The starting design was a 64-residue minibinder that lay with its second and third helices against a tRNA-specific adenosine deaminase from Alphaproteobacteria.

Target sequence: MEMALEEARAAEERGEVPIGAVVVVDDIAVSRSGNRTRELKDVTAHAEIAAIRLACEALGQERLVGADLYVTLEPCTMCAAAISFARIRRLYYGAEDPKGGAVDNGVRFYGQPTCHHAPEVYSGFNEVQSADLLRKFFSQRREAP

Starting binder sequence: SGEAARREYLRAARENVEALEKLGKPKAVAALLTMMDDARSSDPKMMPRRSKIMMKIVRNALSQ

Binder helix 2 crossed the target strand running from Ile28 to Arg32. Helix 3 also covered target Ile28, and reached both the acidic Asp26–Asp27 loop and the end of a target helix around Ala58 and Leu59. All structures and effects here were computed, not measured, by comparing predicted interfaces.

## Variant 1: Ile57 to valine

Valine in place of Ile57 compromised predicted affinity. On binder helix 3, the isoleucine had rested against target Ala58 and Leu59. The variant could not be placed reliably, but valine, one carbon shorter, may have filled that nonpolar patch less well.

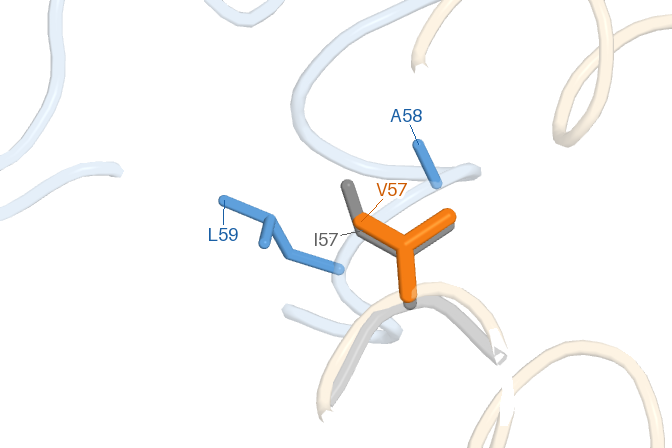
Valine (orange) in place of Ile57 (gray), with target Ala58 and Leu59 (blue). These views use one predicted model apiece and draw its polar contacts as dashes; the text goes by what most predictions agree on, which may be fewer bonds.

## Variant 2: Arg50 to aspartate

With aspartate in place of Arg50, the binder was predicted to grip the target far worse. This helix 3 arginine had lain against target Ile28, and no dependable binding mode emerged without it. Aspartate probably offered too little cover for Ile28 while bringing negative charge toward the acidic loop.

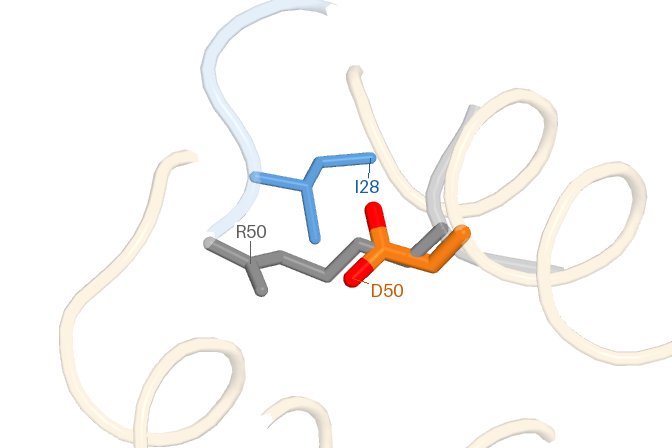
Aspartate in place of Arg50, with target Ile28.

## Variant 3: Asp37 to glutamate

The binder took glutamate in place of Asp37, with no net effect on computed binding. This helix 2 position traded a salt bridge to target Arg32 for contact with target Met3, staying near the like charge of target Glu6. The changes may have cancelled out, and the starting design remained the running best.

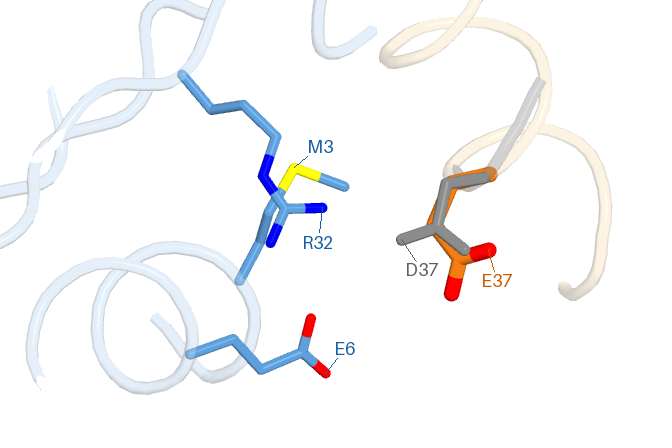
Glutamate in place of Asp37, with target Met3, Glu6 and Arg32.

## Variant 4: Thr34 to tryptophan

Tryptophan in place of Thr34 was expected to make the binder less potent than the running best. From helix 2, threonine had nestled against target Met3 and the strand from Ala29 to Arg32, hydrogen bonding to Arg32. The variant's placement was uncertain, but an indole ring plausibly overfilled this close-fitting spot.

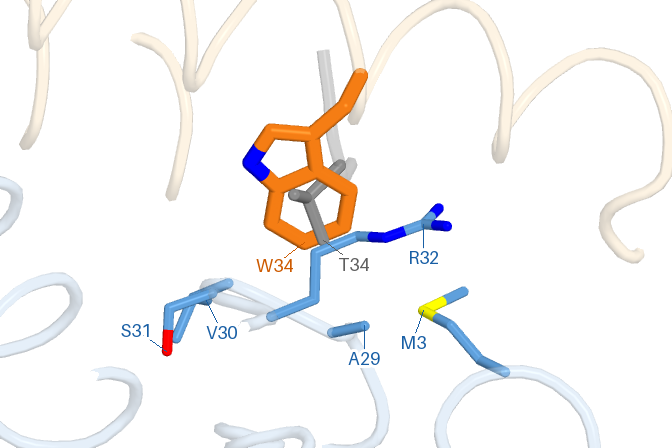
Tryptophan in place of Thr34, with target Met3 and Ala29 through Arg32.

## Variant 5: Thr34 to tyrosine

Tyrosine in place of Thr34 severely reduced predicted affinity. No trustworthy arrangement replaced threonine's fit against the target strand. Tyrosine also has a hydroxyl, but carries it at the far end of a ring that was probably too bulky here.

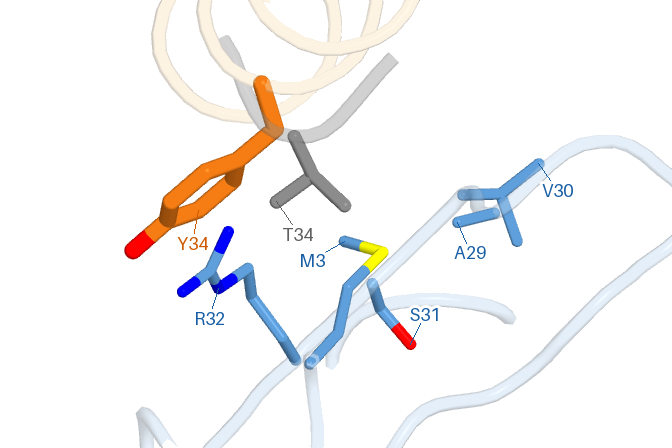
Tyrosine in place of Thr34, with target Met3 and Ala29 through Arg32.

## Variant 6: Arg50 to lysine

With lysine in place of Arg50, the modelled grip weakened. Lysine still met target Ile28, but binder Asp38 lost its hydrogen bond to the backbone of target Ala29. Positive charge alone was apparently insufficient, and arginine's broad, flat end may have seated the binder better.

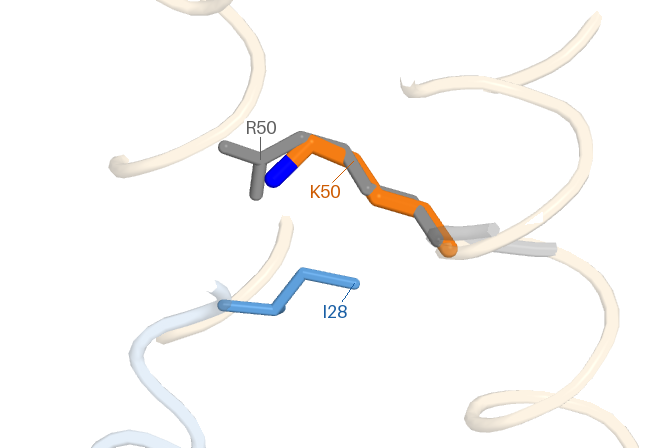
Lysine in place of Arg50, with target Ile28.

## Variant 7: Asp37 to serine

The substitution was serine in place of Asp37, and predicted binding stayed about level. Serine only grazed target Met3 and Arg32. Losing the Arg32 salt bridge may have been offset by relief from repulsion by target Glu6. The substitution was not kept.

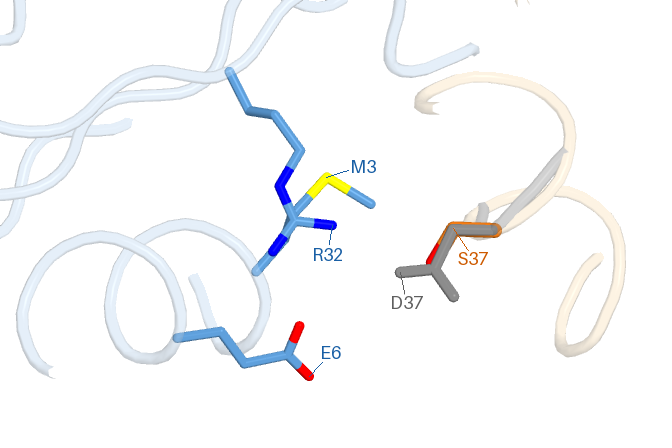
Serine in place of Asp37, with target Met3, Glu6 and Arg32.

## Variant 8: Arg50 to tyrosine

Tyrosine in place of Arg50 made the binder far more potent in the prediction, and this variant became the running best. Like arginine, tyrosine leaned on target Ile28, while binder Arg49 stopped packing against target Asp26 and Ile28. The contacts alone did not explain so large a gain, though a rigid aromatic face may cover isoleucine better than a flexible, charged chain.

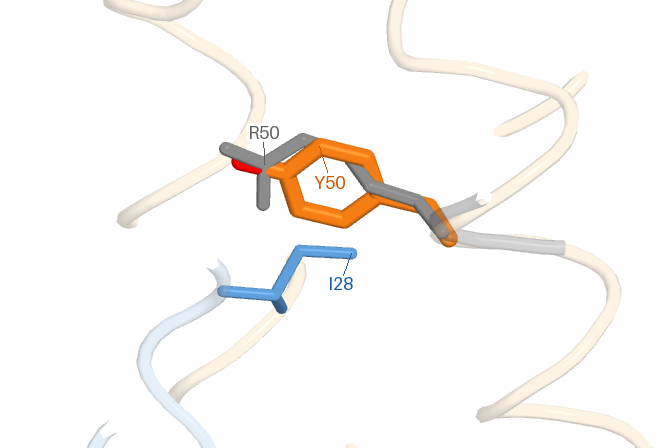
Tyrosine in place of Arg50, with target Ile28.

## Variant 9: Thr34 to isoleucine

Isoleucine in place of Thr34, added to the Tyr50 design, sharply lowered computed affinity. Threonine had still been tucked against target Met3 and the strand, whereas the variant had no reliable placement. Both residues branch at the beta carbon, so the extra bulk or the missing hydroxyl was the likelier cause.

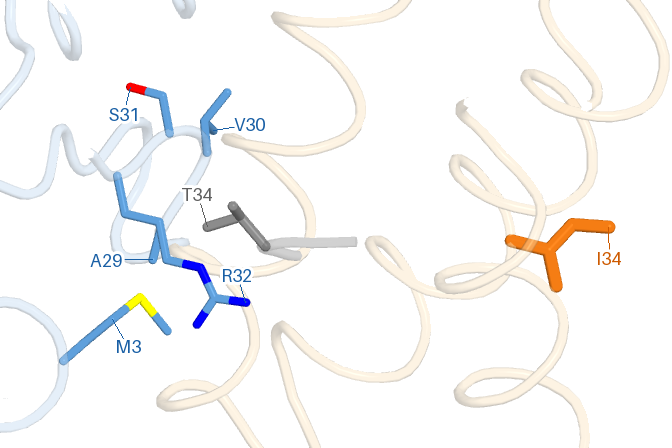
Isoleucine in place of Thr34, laid onto the earlier design's pose, with target Met3 and Ala29 through Arg32.

## Variant 10: Lys56 to methionine

With methionine in place of Lys56, the binder was expected to hold the target much less firmly. The helix 3 lysine had lain along target Gln61 and hydrogen bonded to it, while methionine merely brushed target Leu59 and Gln61. Methionine has comparable reach but no donor group, suggesting that the polar contact mattered.

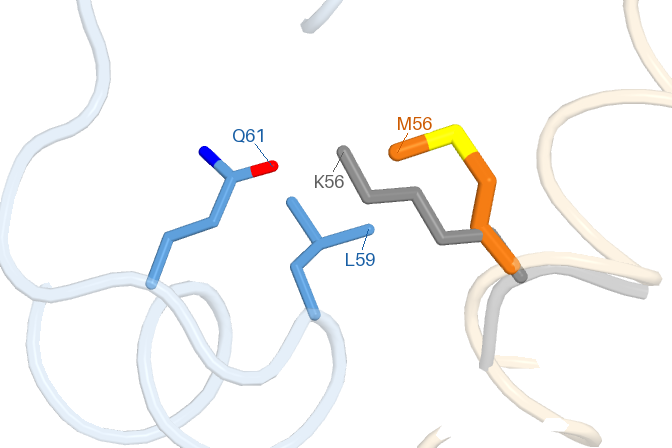
Methionine in place of Lys56, with target Leu59 and Gln61.

## Variant 11: Gln64 to tyrosine

The binder received tyrosine in place of Gln64, and predicted binding was impaired. The C-terminal glutamine had made only glancing contact with target Glu57, and tyrosine found no consistent partner. So small a contact change did not readily explain the loss.

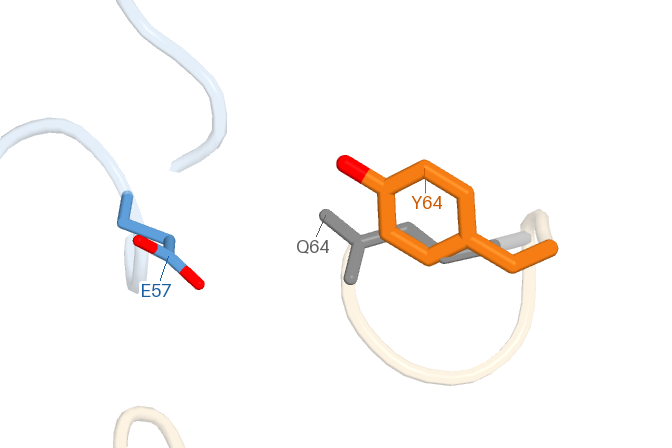
Tyrosine in place of Gln64, with target Glu57.

## Variant 12: Ala31 to leucine

Leucine in place of Ala31 left the modelled binder far less potent than the running best. On helix 2, alanine had sat just within reach of target Val30, Leu54 and Ala58. Leucine pressed against Val30, but binder Thr34 lost its packing with target Met3, Ala29 and Val30. The larger side chain probably wedged helix 2 off the strand, outweighing new contacts from binder Arg49 to target Asp26 and binder Asn60 to target Gly60.

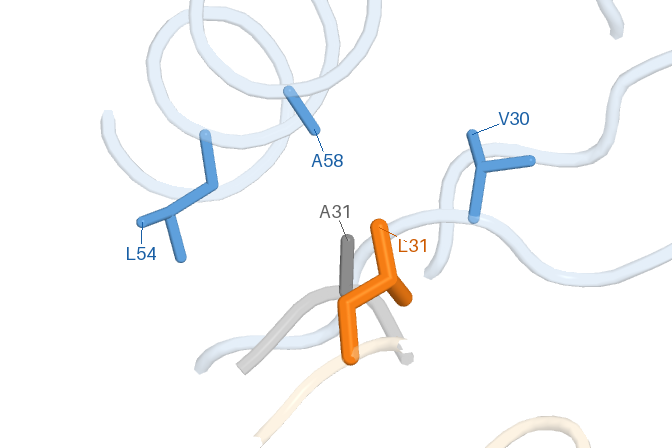
Leucine in place of Ala31, with target Val30, Leu54 and Ala58.

## Variant 13: Met35 to asparagine

Asparagine in place of Met35 greatly compromised predicted affinity. Methionine had stretched from helix 2 across target Ile28 and Val30. The variant's position was unresolved, but a short, polar amide was presumably a poor partner for those hydrophobic side chains.

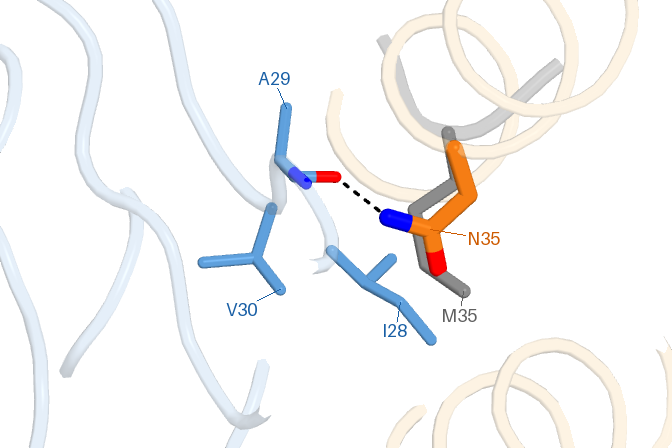
Asparagine in place of Met35, with target Ile28, Ala29 and Val30.

## Variant 14: Met35 to isoleucine

With isoleucine in place of Met35, the computed grip was weaker. Contact with target Ile28 and Val30 survived, and binder Ile53 now reached Val30 too, but binder Asp37 came close to the like charge of target Glu6. The stiffer, branched residue may have shifted a fit that flexible methionine allowed.

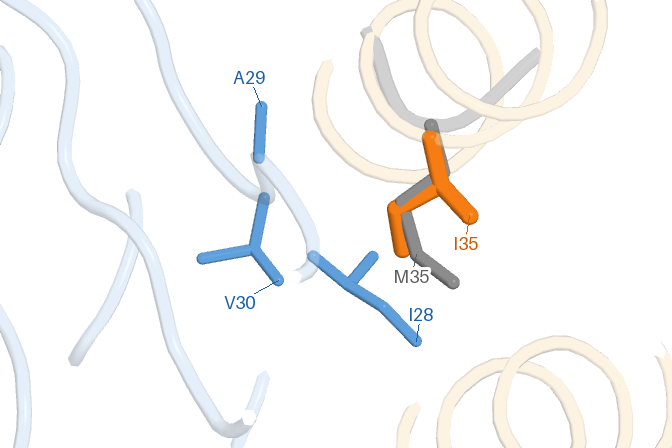
Isoleucine in place of Met35, with target Ile28, Ala29 and Val30.

## Variant 15: Lys27 to alanine

The change was alanine in place of Lys27, and predicted binding improved. It joined Tyr50 in the new running best. The helix 2 lysine had touched target Leu54 and formed a salt bridge with target Glu57, whereas alanine simply rested against Glu57. Those lost contacts did not explain the gain. Perhaps the salt bridge had not repaid the cost of ordering and desolvating a long side chain.

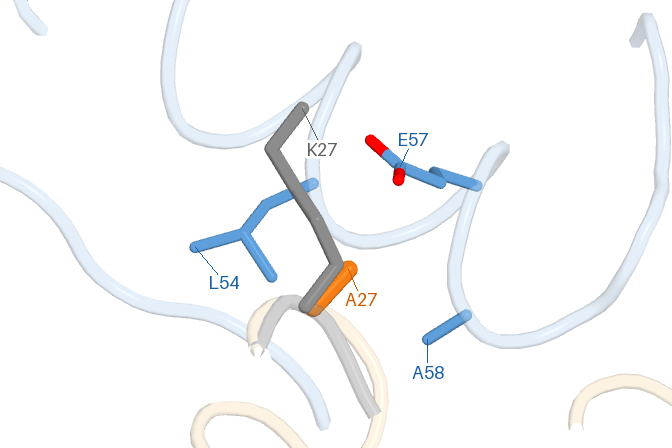
Alanine in place of Lys27, with target Leu54, Glu57 and Ala58.

## Variant 16: Thr34 to leucine

Leucine in place of Thr34 was predicted to render the binder much less potent than the running best. Leucine kept threonine's neighbours but lost the hydrogen bond to target Arg32. Binder Ala30 parted from target Leu54, binder Met35 from target Val30, and binder Asp37 lost its Arg32 salt bridge. New contacts appeared at target Ala58, Leu59 and Gly60, suggesting that the added bulk tipped the binder toward that end of the site.

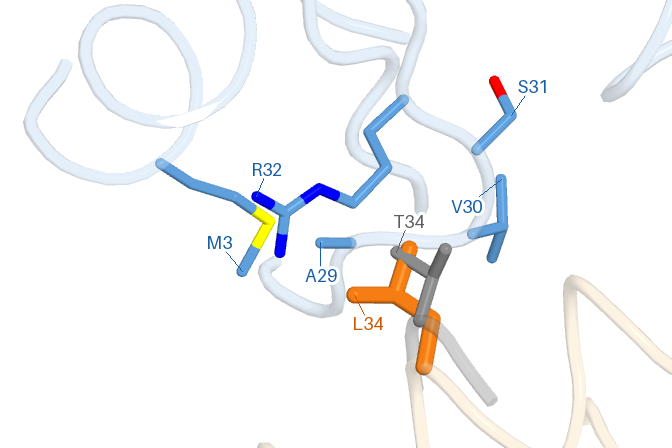
Leucine in place of Thr34, with target Met3 and Ala29 through Arg32.

## Variant 17: Asp38 to phenylalanine

Phenylalanine in place of Asp38 cut modelled affinity steeply. The helix 2 aspartate had touched target Ala29 and hydrogen bonded to its backbone. The ring reached target Met3, Ile28 and Ala29 but could not supply that bond, and may have covered a backbone group while leaving it unpaired.

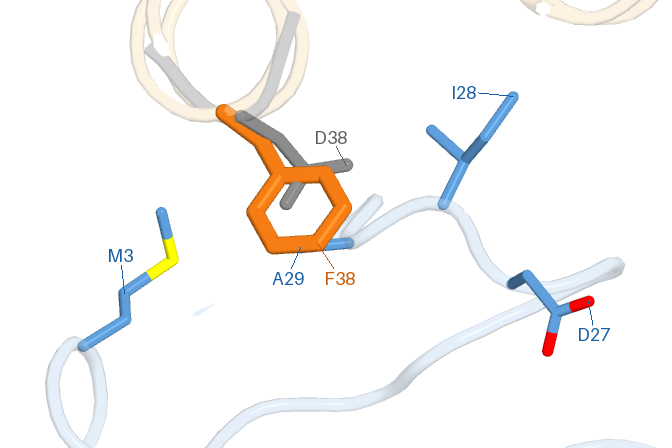
Phenylalanine in place of Asp38, with target Met3, Asp27, Ile28 and Ala29.

## The resulting design

The overall best carried tyrosine in place of Arg50 and alanine in place of Lys27. It was predicted to bind far better than the starting design, with a confidently modelled interface.

Final binder sequence: SGEAARREYLRAARENVEALEKLGKPAAVAALLTMMDDARSSDPKMMPRYSKIMMKIVRNALSQ

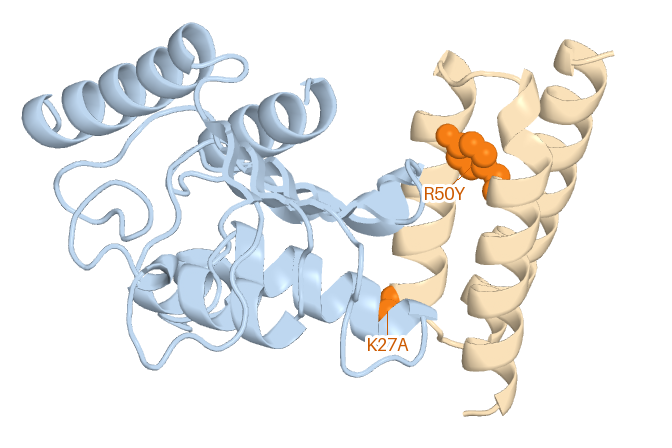
The whole final complex, with the target pale blue, the binder pale orange, and binder Ala27 and Tyr50 as orange spheres.

Along helix 2, the predictions favored small side chains where the binder approached the target: alanine at 27 and 31, and threonine at 34, where every larger replacement tried did worse. They favored nonpolar cover for the target's hydrophobic patches, with aromatic Tyr50 on target Ile28, flexible Met35 across target Ile28 and Val30, and Ile57 against target Ala58 and Leu59.

They also favored keeping the hydrogen bonds from binder Asp38 to the target Ala29 backbone and from binder Lys56 to target Gln61, while the salt bridges from binder positions 27 and 37 appeared dispensable. On this evidence, the things to avoid in the binder were extra bulk at 31 or 34, a polar or branched residue at 35, aspartate or lysine at 50, a shorter side chain at 57, and trading the hydrogen bonds at 38 or 56 for hydrophobic surface.